Side-chain preferences of a minibinder directed at MqsA

This site on MqsA, a bacterial antitoxin and transcriptional regulator, poses a mixed chemical problem. A binder must cover nonpolar side chains spread over helix, strand and loop while accommodating the charged and polar groups beside them.

Target sequence: MKCPECGHKMSIETKDITHTYKGKSTIIKNATGKYCSECDEFTFSLDEAQRVSDEMMAFNKSVNSSIVDPEYIVTVRKKLNLTQAEANKMFGGGPNAFSRYETGKALPPQSLVQLFQLLDRHPHLLQEIKNPPPNNTTSGGSLAYA

Starting binder, 90 residues: MKLTVEKTGNNTWIITDEDTGRSATITLTDDGIYHANLSDGKTFDIPADAEIKHLRAIIAAAAQELSEAEIDAKVMRDLLREAMRIIFGQ

A model of the two together, with the target as the first chain:
Amino acid sequence: MKCPECGHKMSIETKDITHTYKGKSTIIKNATGKYCSECDEFTFSLDEAQRVSDEMMAFNKSVNSSIVDPEYIVTVRKKLNLTQAEANKMFGGGPNAFSRYETGKALPPQSLVQLFQLLDRHPHLLQEIKNPPPNNTTSGGSLAYA
Amino acid sequence: MKLTVEKTGNNTWIITDEDTGRSATITLTDDGIYHANLSDGKTFDIPADAEIKHLRAIIAAAAQELSEAEIDAKVMRDLLREAMRIIFGQ
Repeated sequence: MKCPECGHKMSIETKDITHTYKGKSTIIKNATGKYCSECDEFTFSLDEAQRVSDEMMAFNKSVNSSIVDPEYIVTVRKKLNLTQAEANKMFGGGPNAFSRYETGKALPPQSLVQLFQLLDRHPHLLQEIKNPPPNNTTSGGSLAYA
Repeated sequence: MKLTVEKTGNNTWIITDEDTGRSATITLTDDGIYHANLSDGKTFDIPADAEIKHLRAIIAAAAQELSEAEIDAKVMRDLLREAMRIIFGQ
């Protein structure tokens, strides 16, 4: 088969493909297809193209789930009846952390995002953060982390 | 061997092999996926943010699936250029 871009011969090869999404990269391994000997063009069977696309979409979903919408942070904080100052003290990150999270100037830590997702589903659990169980605390064992 | 691409809606396109009558209908979903339905019932998805080379490779695979014979390189080049322009704005 001749390359549709340059007309040179294509050959069956198995190569790794780099996929980048929103500044994050992954390697899609073992992509078998016809690769051009002279340029960077390649073609796949439909089955292999579907496999490669599925891996790209799974990676994109993973990247998107690690990025939280600033408005989501605002919504959950207000649902919990917390001011930004109270949230800074309770969840850490410093005196202006939630201002930065809620304007998109900083990304919240993944642990905070997961905690907020839990509190969104179960707001009553906020009381356990305010009044931790006795056996879950040590001297100085507060939940105020950055 | 005649392969055509046309826009059929705001976010819908069709690639047709006029020799076989087979087609692929492509729809851009709200979550950024080009969903393809082939006339034989096969489907596949393309992430809209894939690199141009990957978009080309996937369209080439779909077009080859529509055809009974290996597509000539010049015919494939012309299809891919048109598909990239009409579907992906390249």

All structures and outcomes described here are predicted by a model, and none comes from experiment. Each mutant is made from, and compared with, the best design so far, called the baseline. Mutations are carried forward only where stated.

K53R, in the binder's first helix, leaves computed binding about the same. Lysine already forms a salt bridge with target Asp40 and rests against Phe42. Arginine preserves the charge and both interactions, and its added contact with Glu41 and hydrogen bond to the Asp40 backbone bring no evident benefit.

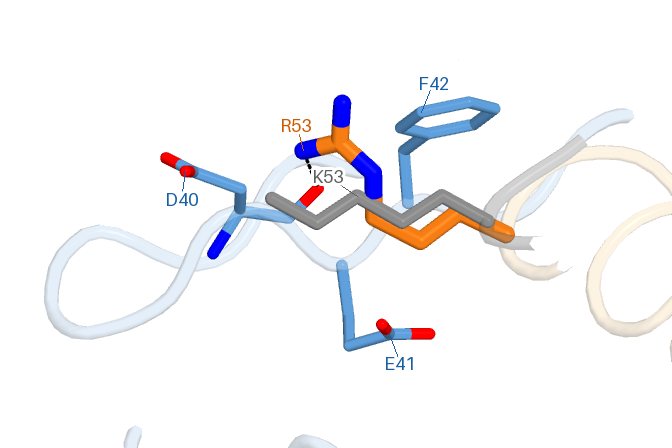
K53R, with the old side chain in gray, the new one in orange, and target Asp40, Glu41 and Phe42 in blue. Each close-up shows one of several predicted models, with close polar atoms joined by dashes; the text counts only contacts that most of the models share.

H54F, at the next position, gives a predicted gain. Histidine lies against target Ile17, Phe42 and Met56, whereas phenylalanine meets target Phe44, Val52, Ser53 and Met56. These largely nonpolar surroundings probably suit a ring with no nitrogens that need polar partners. H54F enters the baseline.

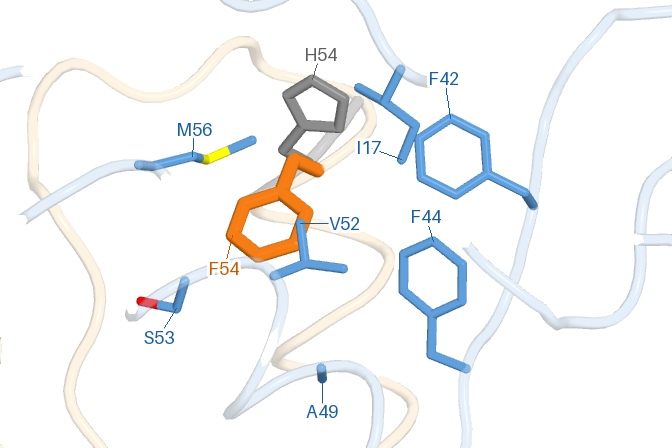
H54F among target Ile17, Phe42, Phe44, Val52, Ser53 and Met56.

With K7R and F54H together, computed binding goes down sharply. Binder position 7, on the first strand, has no lasting target contact as either residue. The restored histidine keeps Met56 but loses target Phe44, Val52 and Ser53, making it the likelier cause, although a contribution from K7R cannot be excluded.

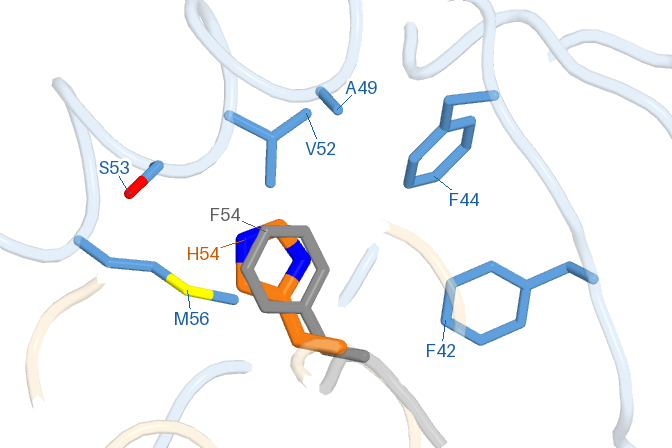
F54H with target Phe44, Val52, Ser53 and Met56.

F54K comes out behind in the prediction. Lysine reaches target Ile17, His19, Phe42 and Met56 and hydrogen-bonds to the Thr18 backbone, but leaves target Phe44, Val52 and Ser53. Elsewhere, binder Glu70 gains a salt bridge to target Lys34, and binder Asp45 loses a backbone hydrogen bond to target Gln50. A flexible, charged chain seems a poor substitute for a ring on this nonpolar patch.

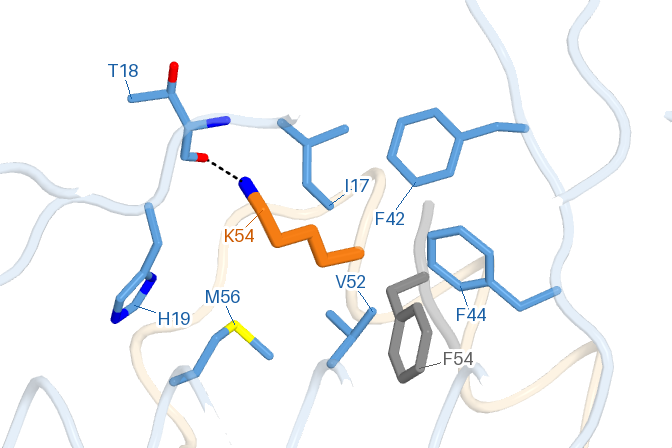
F54K with target Ile17, Thr18, His19, Phe42 and Met56.

The modelled interaction gets weaker with I33V and F44Y, on the binder's fourth and fifth strands. Valine still touches target Met57, and tyrosine still lies on target Leu46 and Gln50, so the contacts do not explain the loss. Either the shorter side chain or the added hydroxyl could carry a cost.

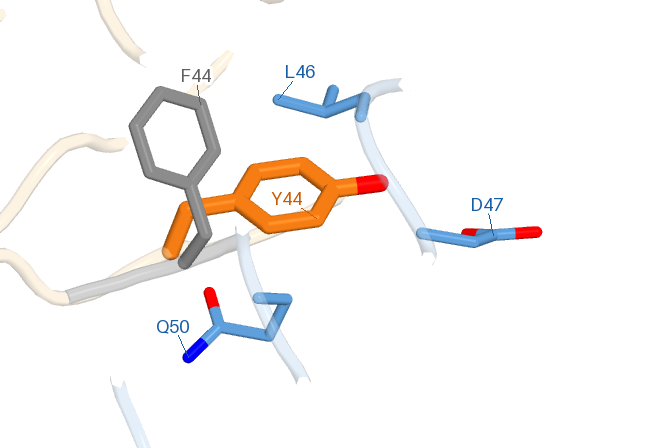
F44Y beside target Leu46, Asp47 and Gln50.

A73S, in the binder's second helix, is predicted to be tolerated, with no clear change. Both small side chains sit against target Lys2, suggesting that a hydroxyl fits here but adds little.

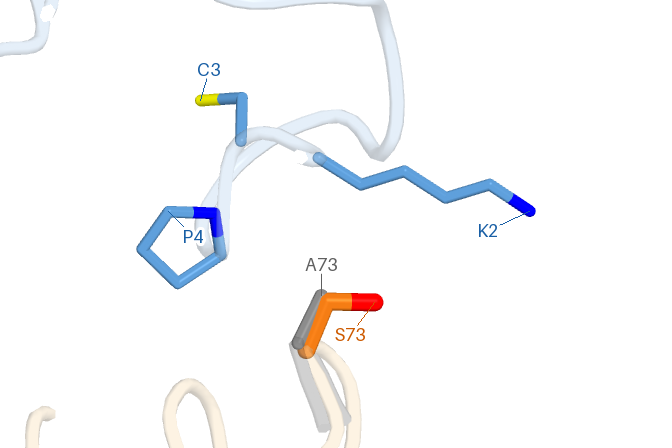
A73S near target Lys2, Cys3 and Pro4.

Computed binding goes up with I58F, in the first helix. Isoleucine contacts only target Ala49, while phenylalanine extends along the same target helix to Val52, Ser53 and Met56. Neighbors adjust: binder Phe44 picks up target Ala49 and Ser53, and binder Phe54 gives up Val52. The larger ring plausibly fills space that isoleucine leaves open. I58F joins H54F in the baseline.

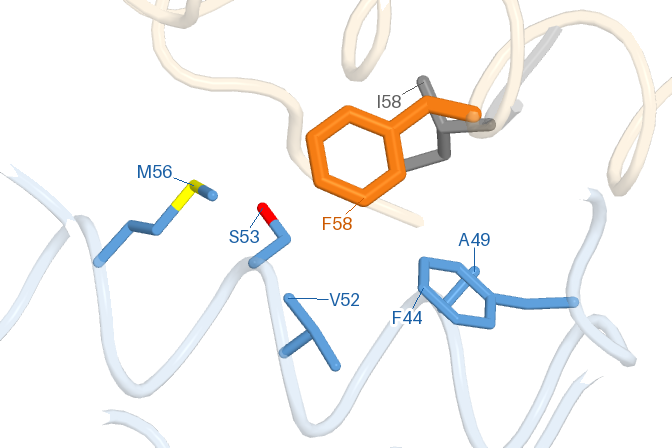
I58F with target Ala49, Val52, Ser53 and Met56.

A60H, also in the first helix, comes out level in the prediction. Alanine only grazes target Thr43, whereas histidine rests on both Thr43 and Pro4. Binder Ala57 gains a backbone hydrogen bond to Thr43, but binder Phe44 loses target Ser53, and these changes may offset one another.

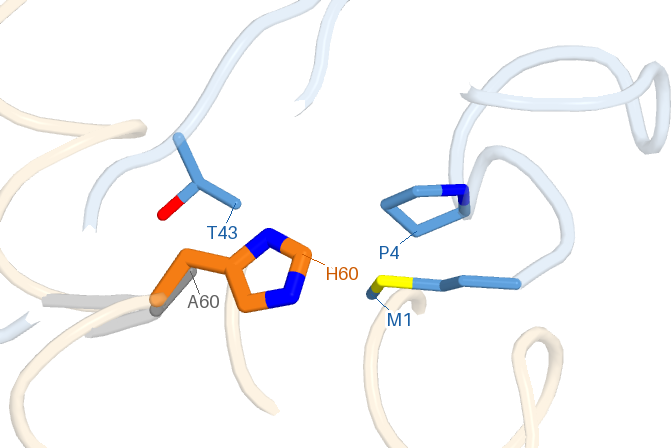
A60H near target Met1, Pro4 and Thr43, with the old binder superimposed on the new pose.

A predicted loss follows E65M, further along that helix. Glutamate and methionine both lie against target Leu46, leaving the decline unexplained by contacts. A nearby leucine is thus no guarantee that a nonpolar replacement will help.

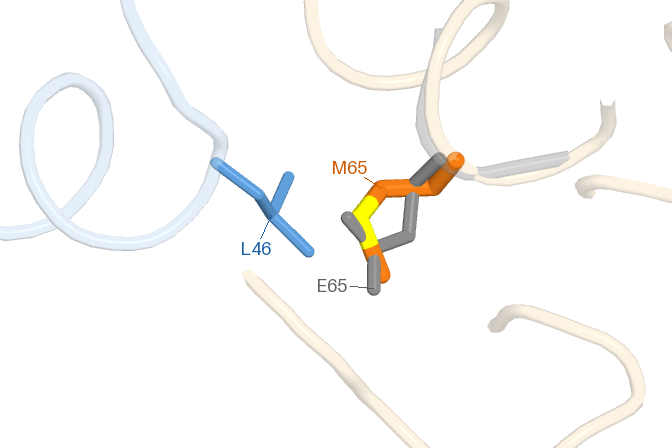
E65M beside target Leu46.

The first-helix pair F54I and R56Y is predicted to be severely damaging. Isoleucine retains target Met56 but loses Ile17 and Phe42, which the ring reaches in this baseline. Tyrosine merely touches target Glu41, where arginine forms salt bridges with both Glu5 and Glu41. Nonpolar coverage and charge pairing are reduced together, so their shares of the loss cannot be separated.

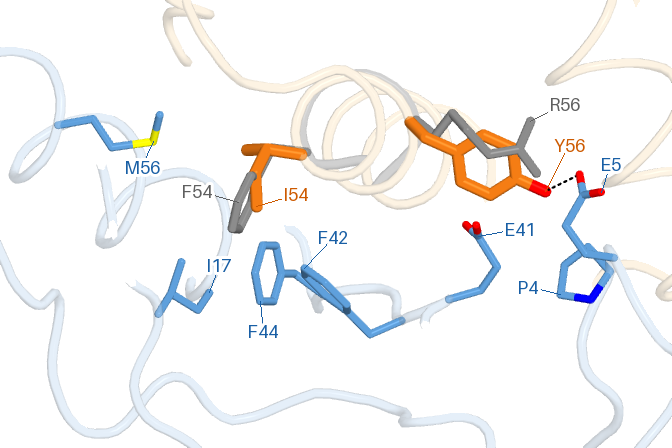
F54I and R56Y with target Glu5, Ile17, Glu41, Phe42 and Met56.

D49V, in a binder loop, combined with R77S, in the second helix, comes out far behind in the prediction. Aspartate contacts target Tyr21 and hydrogen-bonds to Asn60, while valine, whose side chain cannot form that bond, only brushes His19 and Met56. The short serine loses arginine's contact with target Pro4. Either change, or both, may be responsible.

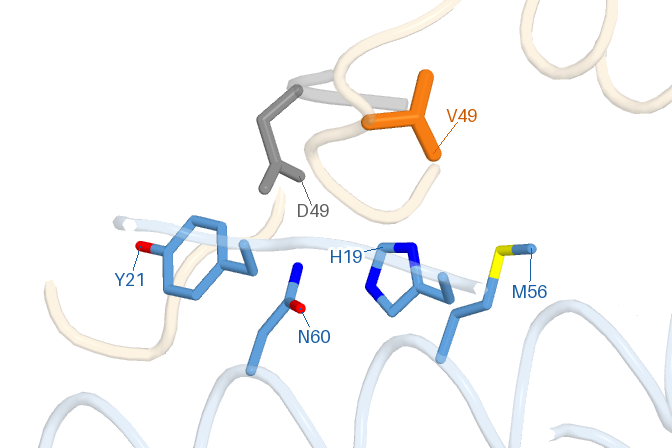
D49V among target His19, Tyr21, Met56 and Asn60.

The modelled interaction holds steady with A57L, in the first helix. Leucine keeps alanine's contacts with target Phe42 and Phe44 and adds Thr43 and Ala49. Hydrogen bonds involving backbone groups appear elsewhere, but binder Ile33 and Asp45 both lose target Met57. The extra bulk seems to redistribute contact without improving the overall fit.

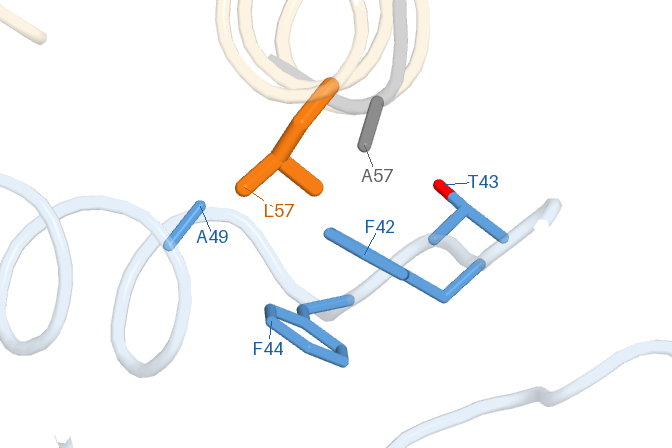
A57L with target Phe42, Thr43, Phe44 and Ala49.

F44L on the fifth strand, together with A62I in the first helix, is predicted to be advantageous. Leucine keeps target Leu46, Ala49 and Gln50 but not Ser53, and binder position 62 scarcely reaches Leu46 before or after. Binder Phe54 gains target His19 and Val52, and binder Ala57 gains a backbone hydrogen bond to Thr43, although binder Asp49 loses its bond to Asn60. The helix may sit better as a result, but neither mutation can be credited alone. Both enter the baseline.

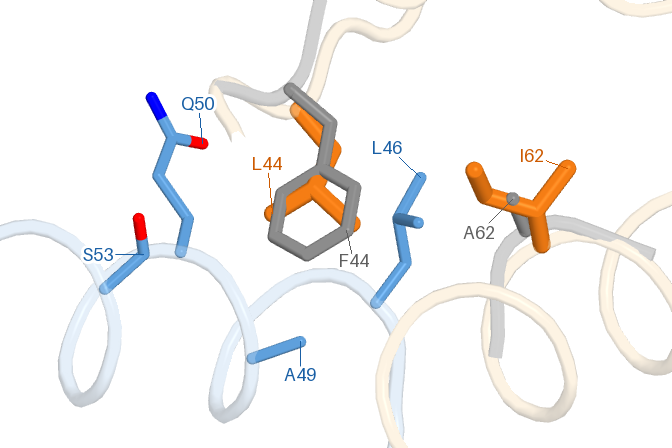
F44L and A62I with target Leu46, Ala49, Gln50 and Ser53.

A61T in the first helix and E70I in the following loop bring neither a predicted gain nor a loss. Alanine makes a backbone hydrogen bond to target Thr43. Threonine bonds to Thr43 and the target Phe44 backbone and touches Leu46 and Ala49, while isoleucine loosens glutamate's contact with target Met1. The two effects may be small or may cancel.

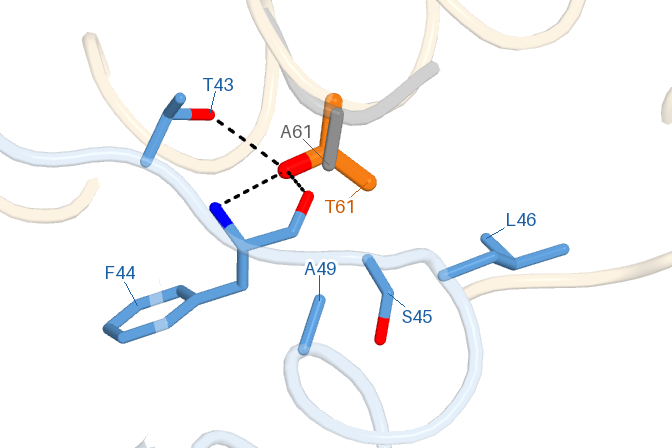
A61T near target Thr43, Phe44, Leu46 and Ala49.

A large predicted loss accompanies L44E and E51K. In the baseline, binder Leu44 lies on target Leu46, Ala49 and Gln50, and Glu51, in a binder loop, hydrogen-bonds to the target Thr20 backbone. The mutant cannot be placed reliably on the target, so its contacts are unknown. Burying a carboxylate beside Leu46 could be costly, as could the charge reversal in the loop.

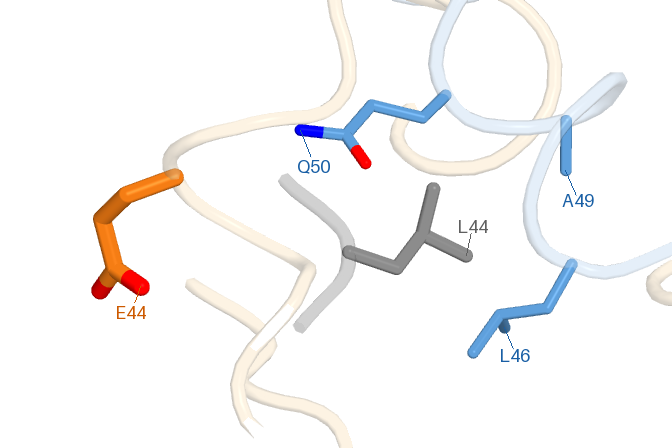
L44E near target Leu46, Ala49 and Gln50, with the mutant superimposed on the earlier design's pose.

E70P makes little difference to computed binding. Glutamate rests against target Met1, which proline only skims, so this binder loop appears to accept a rigid, uncharged residue.

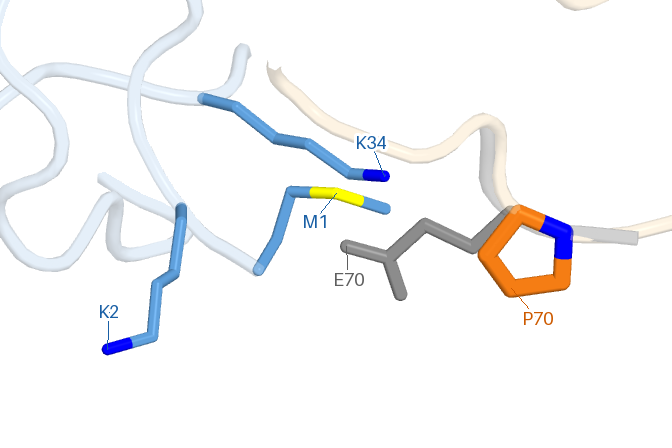
E70P near target Met1, Lys2 and Lys34.

E70Q is predicted to be tolerated, about level with the baseline. Glutamine trades the contact with target Met1 for glancing ones with Met1 and Lys34. Together with the proline result, this suggests that the negative charge is dispensable here.

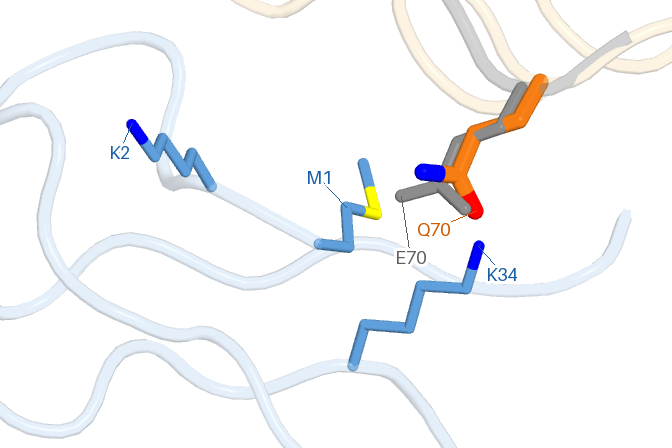
E70Q near target Met1, Lys2 and Lys34.

The best design of the series carries F44L, H54F, I58F and A62I. It comes out far ahead of the start in the prediction, and its interface is modelled with confidence.

Final sequence: MKLTVEKTGNNTWIITDEDTGRSATITLTDDGIYHANLSDGKTLDIPADAEIKFLRAFIAAIAQELSEAEIDAKVMRDLLREAMRIIFGQ

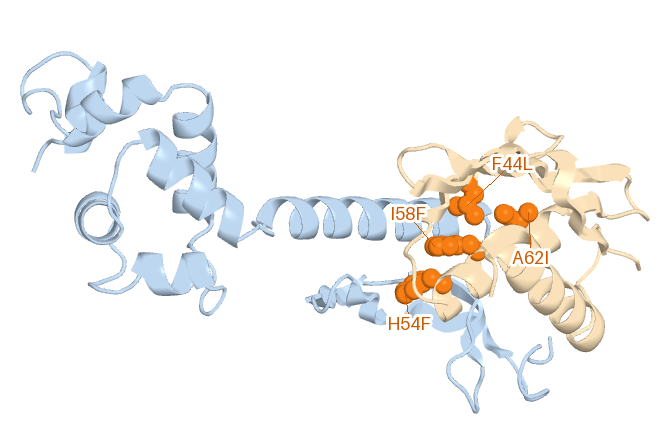
The final complex, with the target in pale blue, the binder in pale orange, and side chains that differ from the start as orange spheres.

Against this target, the predictions favor phenylalanine at binder positions 54 and 58, covering the largely nonpolar surface around target Ile17, Phe42, Ala49, Val52 and Met56. Leucine at binder position 44, facing target Leu46, is favored in combination with isoleucine at 62. They also support keeping binder Glu65 and, on the weaker evidence of paired mutations, Arg56 opposite target Glu5 and Glu41, Asp49 beside target Tyr21, and Arg77 against target Pro4.

Binder positions 53, 57, 60, 61, 70 and 73 accept the replacements tried without predicted benefit. The predictions disfavor histidine or lysine at 54 and methionine at 65. Isoleucine at 54 and tyrosine or glutamate at 44 are also suspect, though each is tested only alongside another mutation. Overall, they favor well-fitted nonpolar side chains at the center of the site, with the polar partners around it largely preserved.